Side-chain replacements in a minibinder against a DUF1801 domain-containing protein

A tryptophan in a surface loop is the landmark of this site on a DUF1801 domain-containing protein from the Terrabacteria group. The starting 64-residue minibinder lays its first helix against it. All structures here are predicted, and every binding outcome is computed from their interfaces rather than measured.

Target: MATGKQHPHTAMPSTDELRELIARLHPHHEALYLATHALVLDAVPDVRSEVDLVDGSIGYGARQFGYGGWGMAALQAHKGYVSLFFMQGVELPDPDEVLEGSGKLLRHVKLRSVETLETRAVALRALLSAAKGLHAS

Starting binder: MTKKELLKKLLKDFDLFVILYSDIINDAANDEDIDEEEIEKLKKNLIIKSEMMLKEIVEEVKKV

This is the structural model for those sequences.
């Protein structure tokens, strides 16, 4: 999705591009942001990604796997944590109860450290796999 | 696909975006760890991203 000068995007950003971006926006989350992105790519190796160069958010799966233009998942850093969003998280099985949120469709996981990411990695990969398969026919 | 059919499809995508981004804002607004500066940034982003999507919809429909 072209954004013009307000919010330009880059498709399939490299680790170096993401490192430079997060260092400007939230340097204290550099390791966590990059590790979370890597976890998503590992769990869904064929997923397309796109980063917003202004706010650093990364969208995953736009117009893939039966999803529309908003995709299946997204990553966003805040001052205090990194969120991994599941765009139809309300439909996902969550036996480990890691999903939060009260919205109509969206659920998320708040990540405050690489240690927490690692502790939850199996559950997160399962959620990503389920999200990829949610609209499979 | 006609212009009308394409517009209807793209407006459905836009409606979904608004729901999803509103979920993000509402969850953030109820989070004590998210300050007002961050909330205002999310609200501004909703406006900016909405304008971007609507421009894209117009351009895509013109191509048909």
């Amino acid at each position: 999705m072209a954004t013009g000068k307000q919010h330009p995007h880059t498709a399939m950003p490299s680790t170096d591009e993401l490192r430079e971006l997060i260092a400007r926006l939230h340097p204290h989350h550099e390791a966590l942001y990059l590790a979370t992105h890597a976890l998503v790519l590992d769990a869904v190796p064929d997923v397309r990604s796109e980063v917003d160069l202004v706010d650093g958010s990364i969208g995953y799966g736009a117009r893939q796997f039966g999803y529309g233009g908003w995709g299946m998942a997204a990553l966003q850093a805040h001052k205090g944590y990194v969120s991994l969003f599941f765009m139809q998280g309300v439909e996902l099985p969550d036996p480990d109860e890691v999903l939060e949120g009260s919205g109509k469709l969206l659920r998320h996981v708040k990540l405050r450290s690489v240690e927490t990411l690692e502790t939850r990695a199996v559950a997160l990969r399962a959620l990503l796999s389920a999200a990829k398969g949610l609209h499979a026919s | 696909m006609t212009k009308k059919e394409l517009l209807k499809k793209l407006l459905k995508d836009f409606d979904l975006f608004v729901i999803l981004y509103s979920d993000i804002i509402n969850d953030a607004a109820n989070d004590e760890d998210i300050d007002e500066e961050e909330i205002e940034k999310l609200k501004k982003n909703l406006i900016i991203k909405s304008e971007m999507m609507l421009k894209e919809i117009v351009e895509e429909v013109k191509k048909v």

Replacements are always in the binder. Each design is made from and compared with the baseline, the best design so far, which changes only where stated.

Design 1. E37→K + E38→S sharply reduces predicted binding. Both glutamates, early in helix 2, engage target K79: E37 through a salt bridge, E38 through packing and a backbone hydrogen bond. Neither new residue keeps a steady contact, and binder D35 also loses its bridge to K79. Removing negative charge around this lysine is a likely cause.

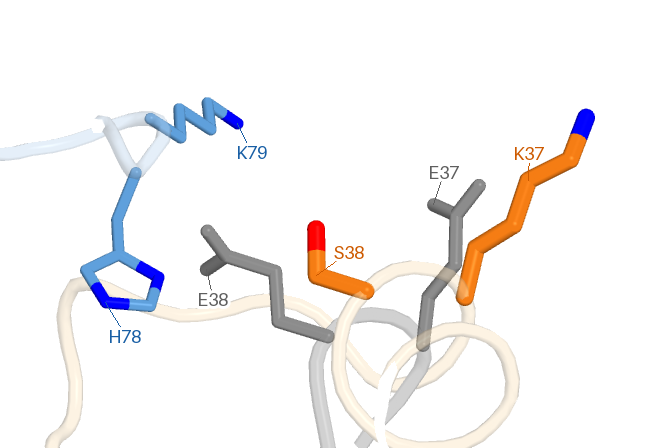
E37→K + E38→S near target H78 and K79, with old side chains gray, new ones orange and target residues blue. The close-ups each come from a single predicted structure, whose polar contacts are dashed; some don't hold up in repeat predictions, and the text doesn't count them.

Design 2. E38→S alone is predicted to be strongly deleterious. Serine makes no lasting contact, and the unchanged binder E37 lets go of target K79, while binder D23 loses its backbone hydrogen bond to target L105. E38 appears to steady its neighbours as well as making contacts itself.

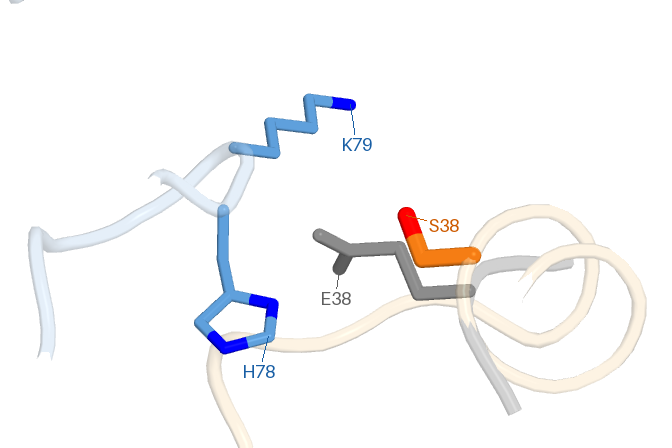
E38→S beside target H78 and K79.

Design 3. With L16→F, in helix 1, predicted binding is reduced. Leucine only grazes target L105, whereas phenylalanine packs against it. The added contact does not account for the decline.

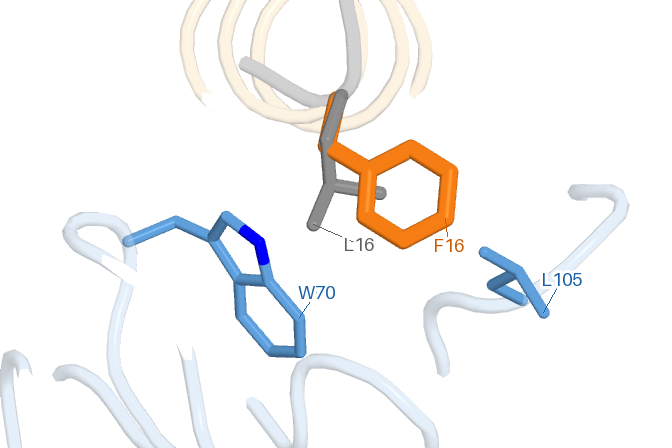
L16→F with target W70 and L105.

Design 4. L20→M + E38→M scores far below the baseline. In helix 1, L20 sits in a hydrophobic patch formed by target W70, M87, L105 and L106; methionine retains only W70 and M87. M38 merely brushes target H78, and the bridge from binder E37 to target K79 disappears. Either replacement could contribute.

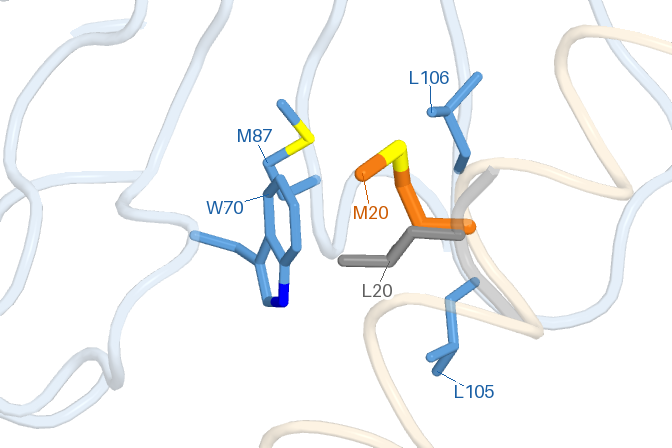
L20→M among target W70, M87, L105 and L106.

Design 5. N45→D leaves predicted binding essentially unchanged. This helix 2 asparagine hydrogen-bonds to target D55, while aspartate puts a like charge nearby. The tolerance of that swap suggests the hydrogen bond contributes little.

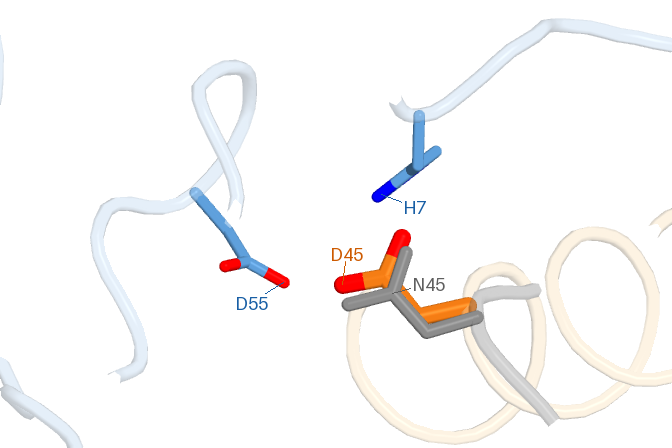
N45→D near target H7 and D55.

Design 6. E56→Y is predicted to be neutral. Late in helix 2, the glutamate skims target M1 and A2, and tyrosine instead skims target R63. The position seems too peripheral for a ring to matter.

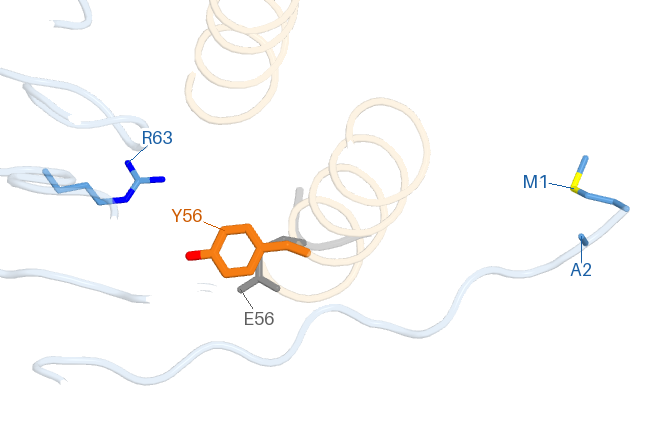
E56→Y with target M1, A2 and R63.

Design 7. E38→D + E56→A is predicted to diminish binding greatly. Aspartate preserves the charge but scarcely reaches target H78 and K79, and binder E37 loses its salt bridge to K79. A56 has no stable contact. Since E56 had little to lose, the shorter side chain at 38 is the likelier cause.

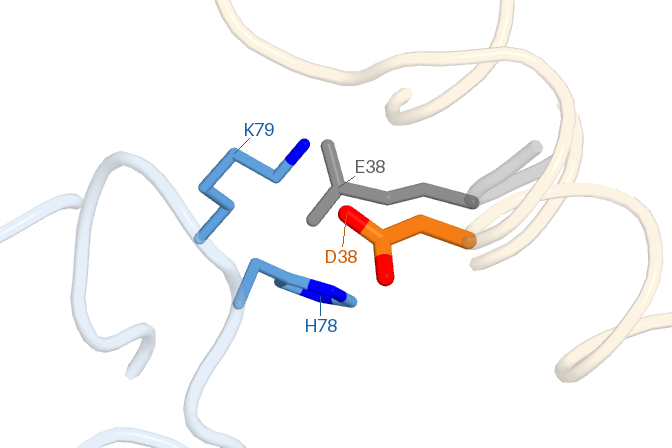
E38→D beside target H78 and K79.

Design 8. D27→S, in helix 1, scores below the baseline. The aspartate hydrogen-bonds to the backbone of target S102 and rests on target H108; serine keeps only a glancing contact with H108. Binder D23 also loses its hydrogen bonds to the backbone of target L105 and L106, suggesting that these aspartates hold the loop cooperatively.

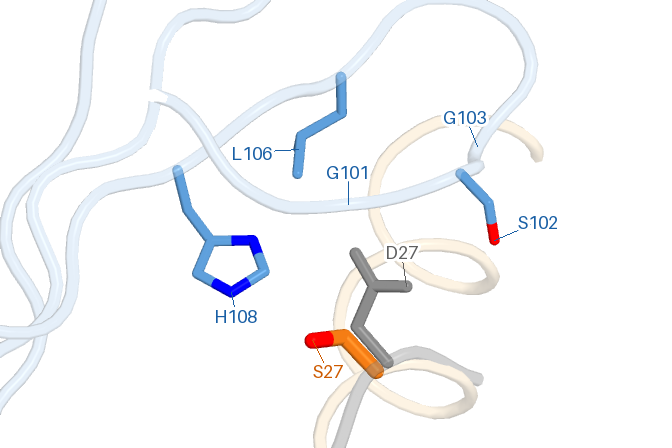
D27→S with target S102, G103, L106 and H108.

Design 9. Predicted binding is much reduced by K49→Q. The helix 2 lysine forms salt bridges with target D52 and D55, whereas glutamine finds no steady partner. The distant bridge from binder E37 to target K79 also goes. The acidic pair evidently favors a positive charge opposite it.

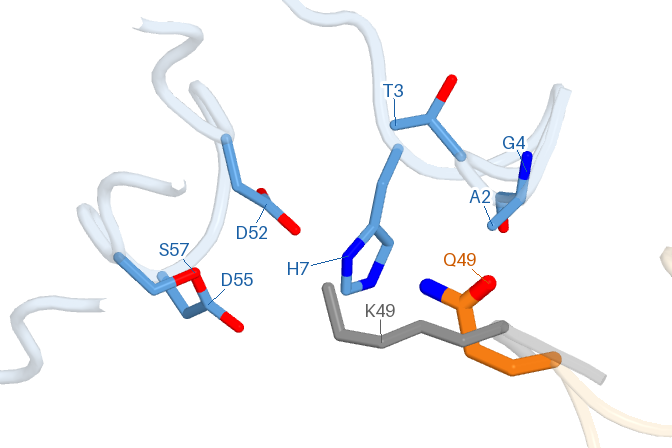
K49→Q near target H7, D52, D55 and S57.

Design 10. D33→N + M52→L is predicted to be highly deleterious. In the loop between the helices, neutralizing D33 turns a salt bridge with target R112 into a faint contact. In helix 2, binder M52 packs against target T3 and H7, but the shorter, branched leucine hardly reaches H7. The effects cannot be separated.

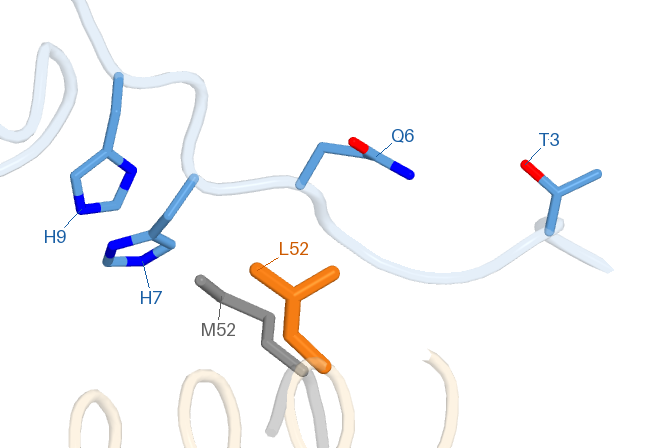
M52→L with target T3, Q6, H7 and H9.

Design 11. E38→I + I48→M greatly reduces predicted binding. The binder shifts on the target. I38 makes no steady contact, and binder D35 and E37 lose their bridges to target K79. In helix 2, M48 keeps the isoleucine's packing on target Q6 but not H7, while binder I24 leaves target F85. Neither replacement can be singled out.

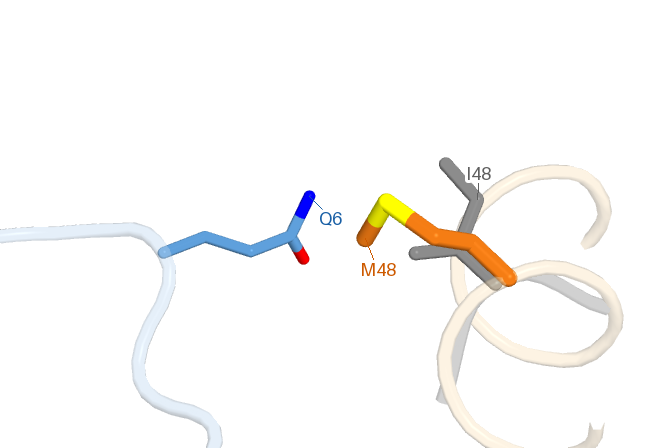
I48→M beside target Q6, with the old binder laid onto the new pose.

Design 12. I34→K scores far below the baseline. The loop isoleucine lies against the rings of target H78 and Y81, which lysine fails to engage. Binder E37 and E38 also release target K79. Hydrophobic packing here probably positions the nearby acids, and an added positive charge may disturb them further.

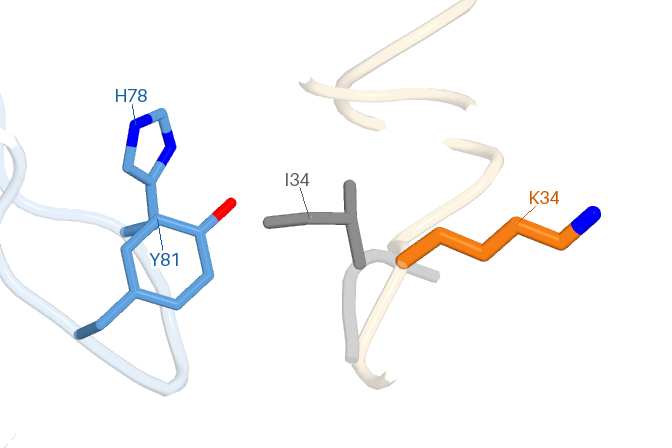
I34→K with target H78 and Y81.

Design 13. E38→D + L42→I is predicted to diminish binding. D38 still packs on target K79 but lacks the backbone hydrogen bond. In helix 2, L42 grazes target Q76 and H78, and isoleucine only H78. The loss is milder than in design 7, perhaps because binder E37 keeps its bridge to K79 and binder K49 gains a hydrogen bond to target S57.

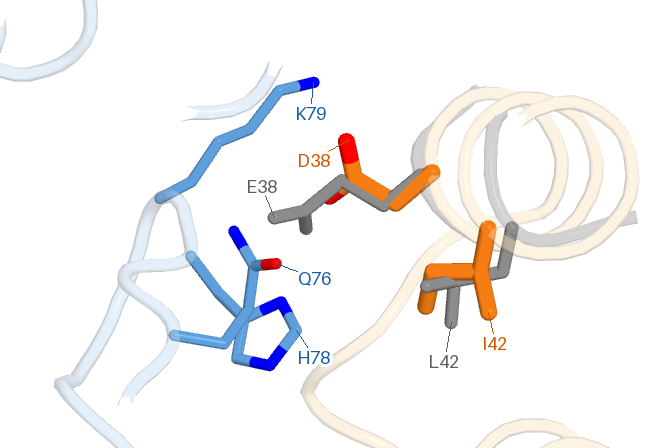
E38→D + L42→I near target Q76, H78 and K79.

Design 14. For L20→F + E38→Y, predicted binding is sharply reduced. F20 touches the same hydrophobic patch as leucine. Y38 abandons target K79, hydrogen-bonding to target Q76 and packing on H78. Binder D23 loses its packing on target G103 and its hydrogen bonds to the K104 and L105 backbone. The ring at 20 may crowd that loop, although the change at 38 could suffice to explain the result.

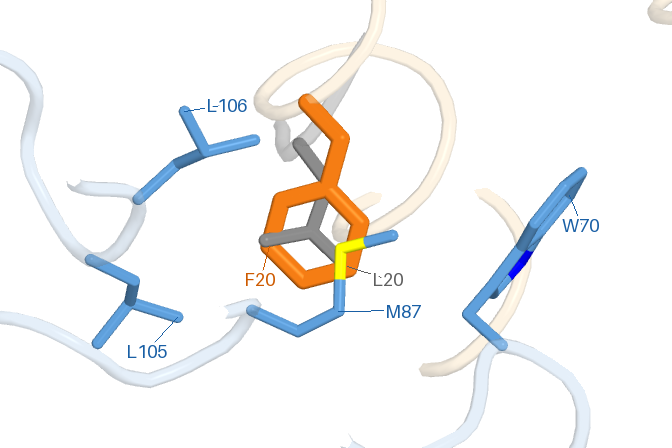
L20→F among target W70, M87, L105 and L106.

Design 15. E38→H is predicted to be strongly deleterious. Histidine replaces none of the glutamate's contacts with target K79. Farther along helix 2, N45, I48 and K49 lose contacts with target D55, H7 and D52, respectively, so E38 may help seat the whole helix.

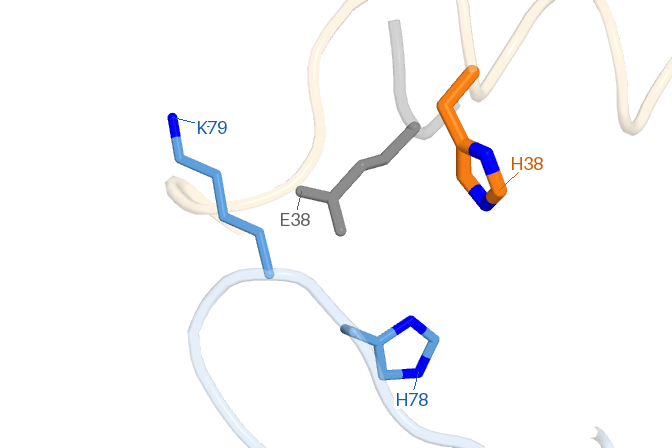
E38→H beside target H78 and K79.

Design 16. D33→E + K44→E is predicted to boost binding. The longer E33 keeps the salt bridge to target R112 and adds packing on target Y81. In helix 2, K44 had no steady partner, whereas E44 pairs with target K5. Extra reach and complementary charge are both plausible contributors, and neither is tested alone. This design becomes the baseline.

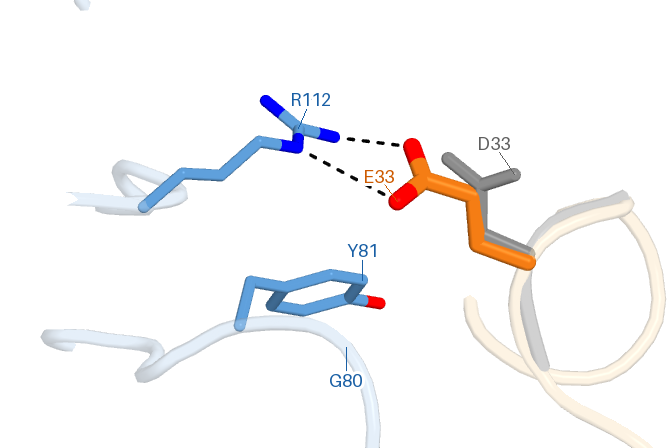
D33→E with target G80, Y81 and R112.

Design 17. D27→A + K49→H scores far below the new baseline. Alanine cannot hydrogen-bond to the target S102 backbone and only brushes H108, while the shorter, largely neutral histidine loses the bridges to target D52 and D55. Binder Y21 also comes off target W70. The result agrees with the separate losses at these positions in designs 8 and 9.

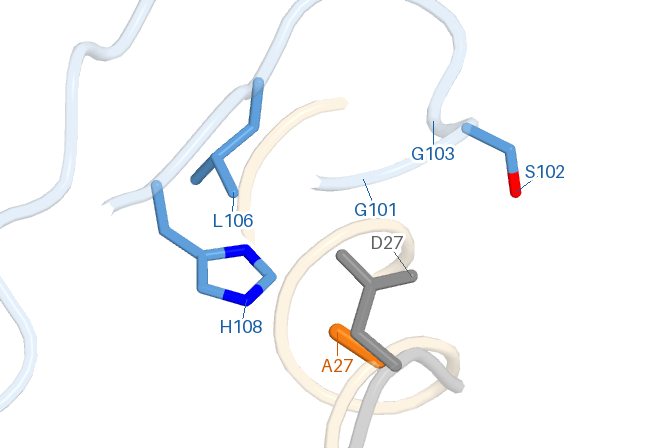
D27→A with target S102, G103, L106 and H108.

Design 18. With L20→T, predicted binding is improved. Threonine retains the packing on target W70, M87, L105 and L106 and adds a hydrogen bond to W70, although binder D13 loses one to the target G69 backbone. A compact side chain offering both a methyl and a hydroxyl seems to suit a patch whose tryptophan can also hydrogen-bond. This design becomes the baseline.

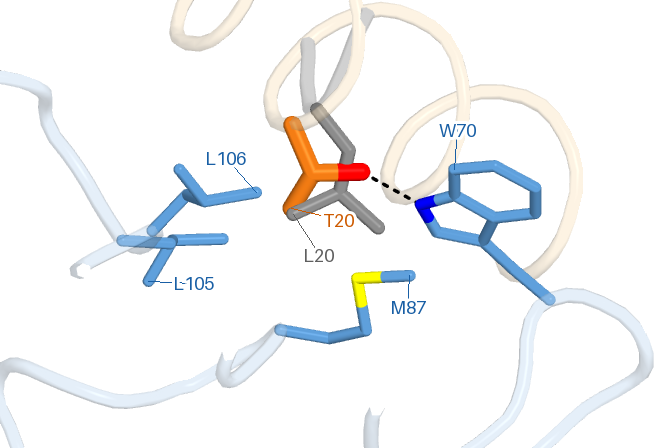
L20→T among target W70, M87, L105 and L106.

The best design overall is design 18, which carries L20→T + D33→E + K44→E and scores above the starting binder, with a confidently predicted interface.

Final binder: MTKKELLKKLLKDFDLFVITYSDIINDAANDEEIDEEEIEKLKENLIIKSEMMLKEIVEEVKKV

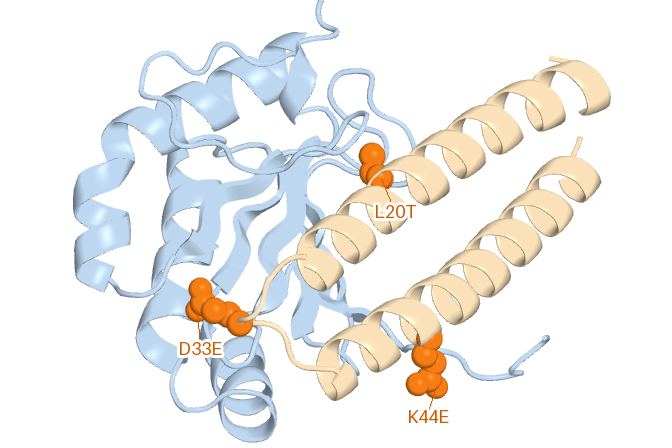
The final complex, with the target pale blue, the binder pale orange and side chains that differ from the start as orange spheres.

Against this target, the predictions favor a small hydrophobic core flanked by matched charges. In helix 1, binder position 20 does best as threonine, packing and hydrogen-bonding against target W70, with the untested binder F17, Y21 and I24 packing around it. Binder D23 and D27 supply carboxylates to the backbone of the target's S102–L106 loop, and smaller, neutral residues at 27 are disfavored.

Around the binder's loop, the predictions favor hydrophobic I34 against target H78 and Y81, an acid at 33 facing target R112, and binder D35, E37 and E38 around target K79. Position 38 calls for glutamate specifically: every design that replaces it scores below its baseline, even with aspartate. Helix 2 is best served by lysine at 49 opposite target D52 and D55 and, on the evidence of a paired replacement, glutamate at 44 opposite target K5. Binder I48 and M52 cover the target's N-terminal segment, though neither is varied alone.

Positions 45 and 56 tolerate the single replacements tried. The changes to avoid, according to the predictions, are removing the charge at 27, 38 or 49, putting lysine at 34, and adding aromatic bulk at 16.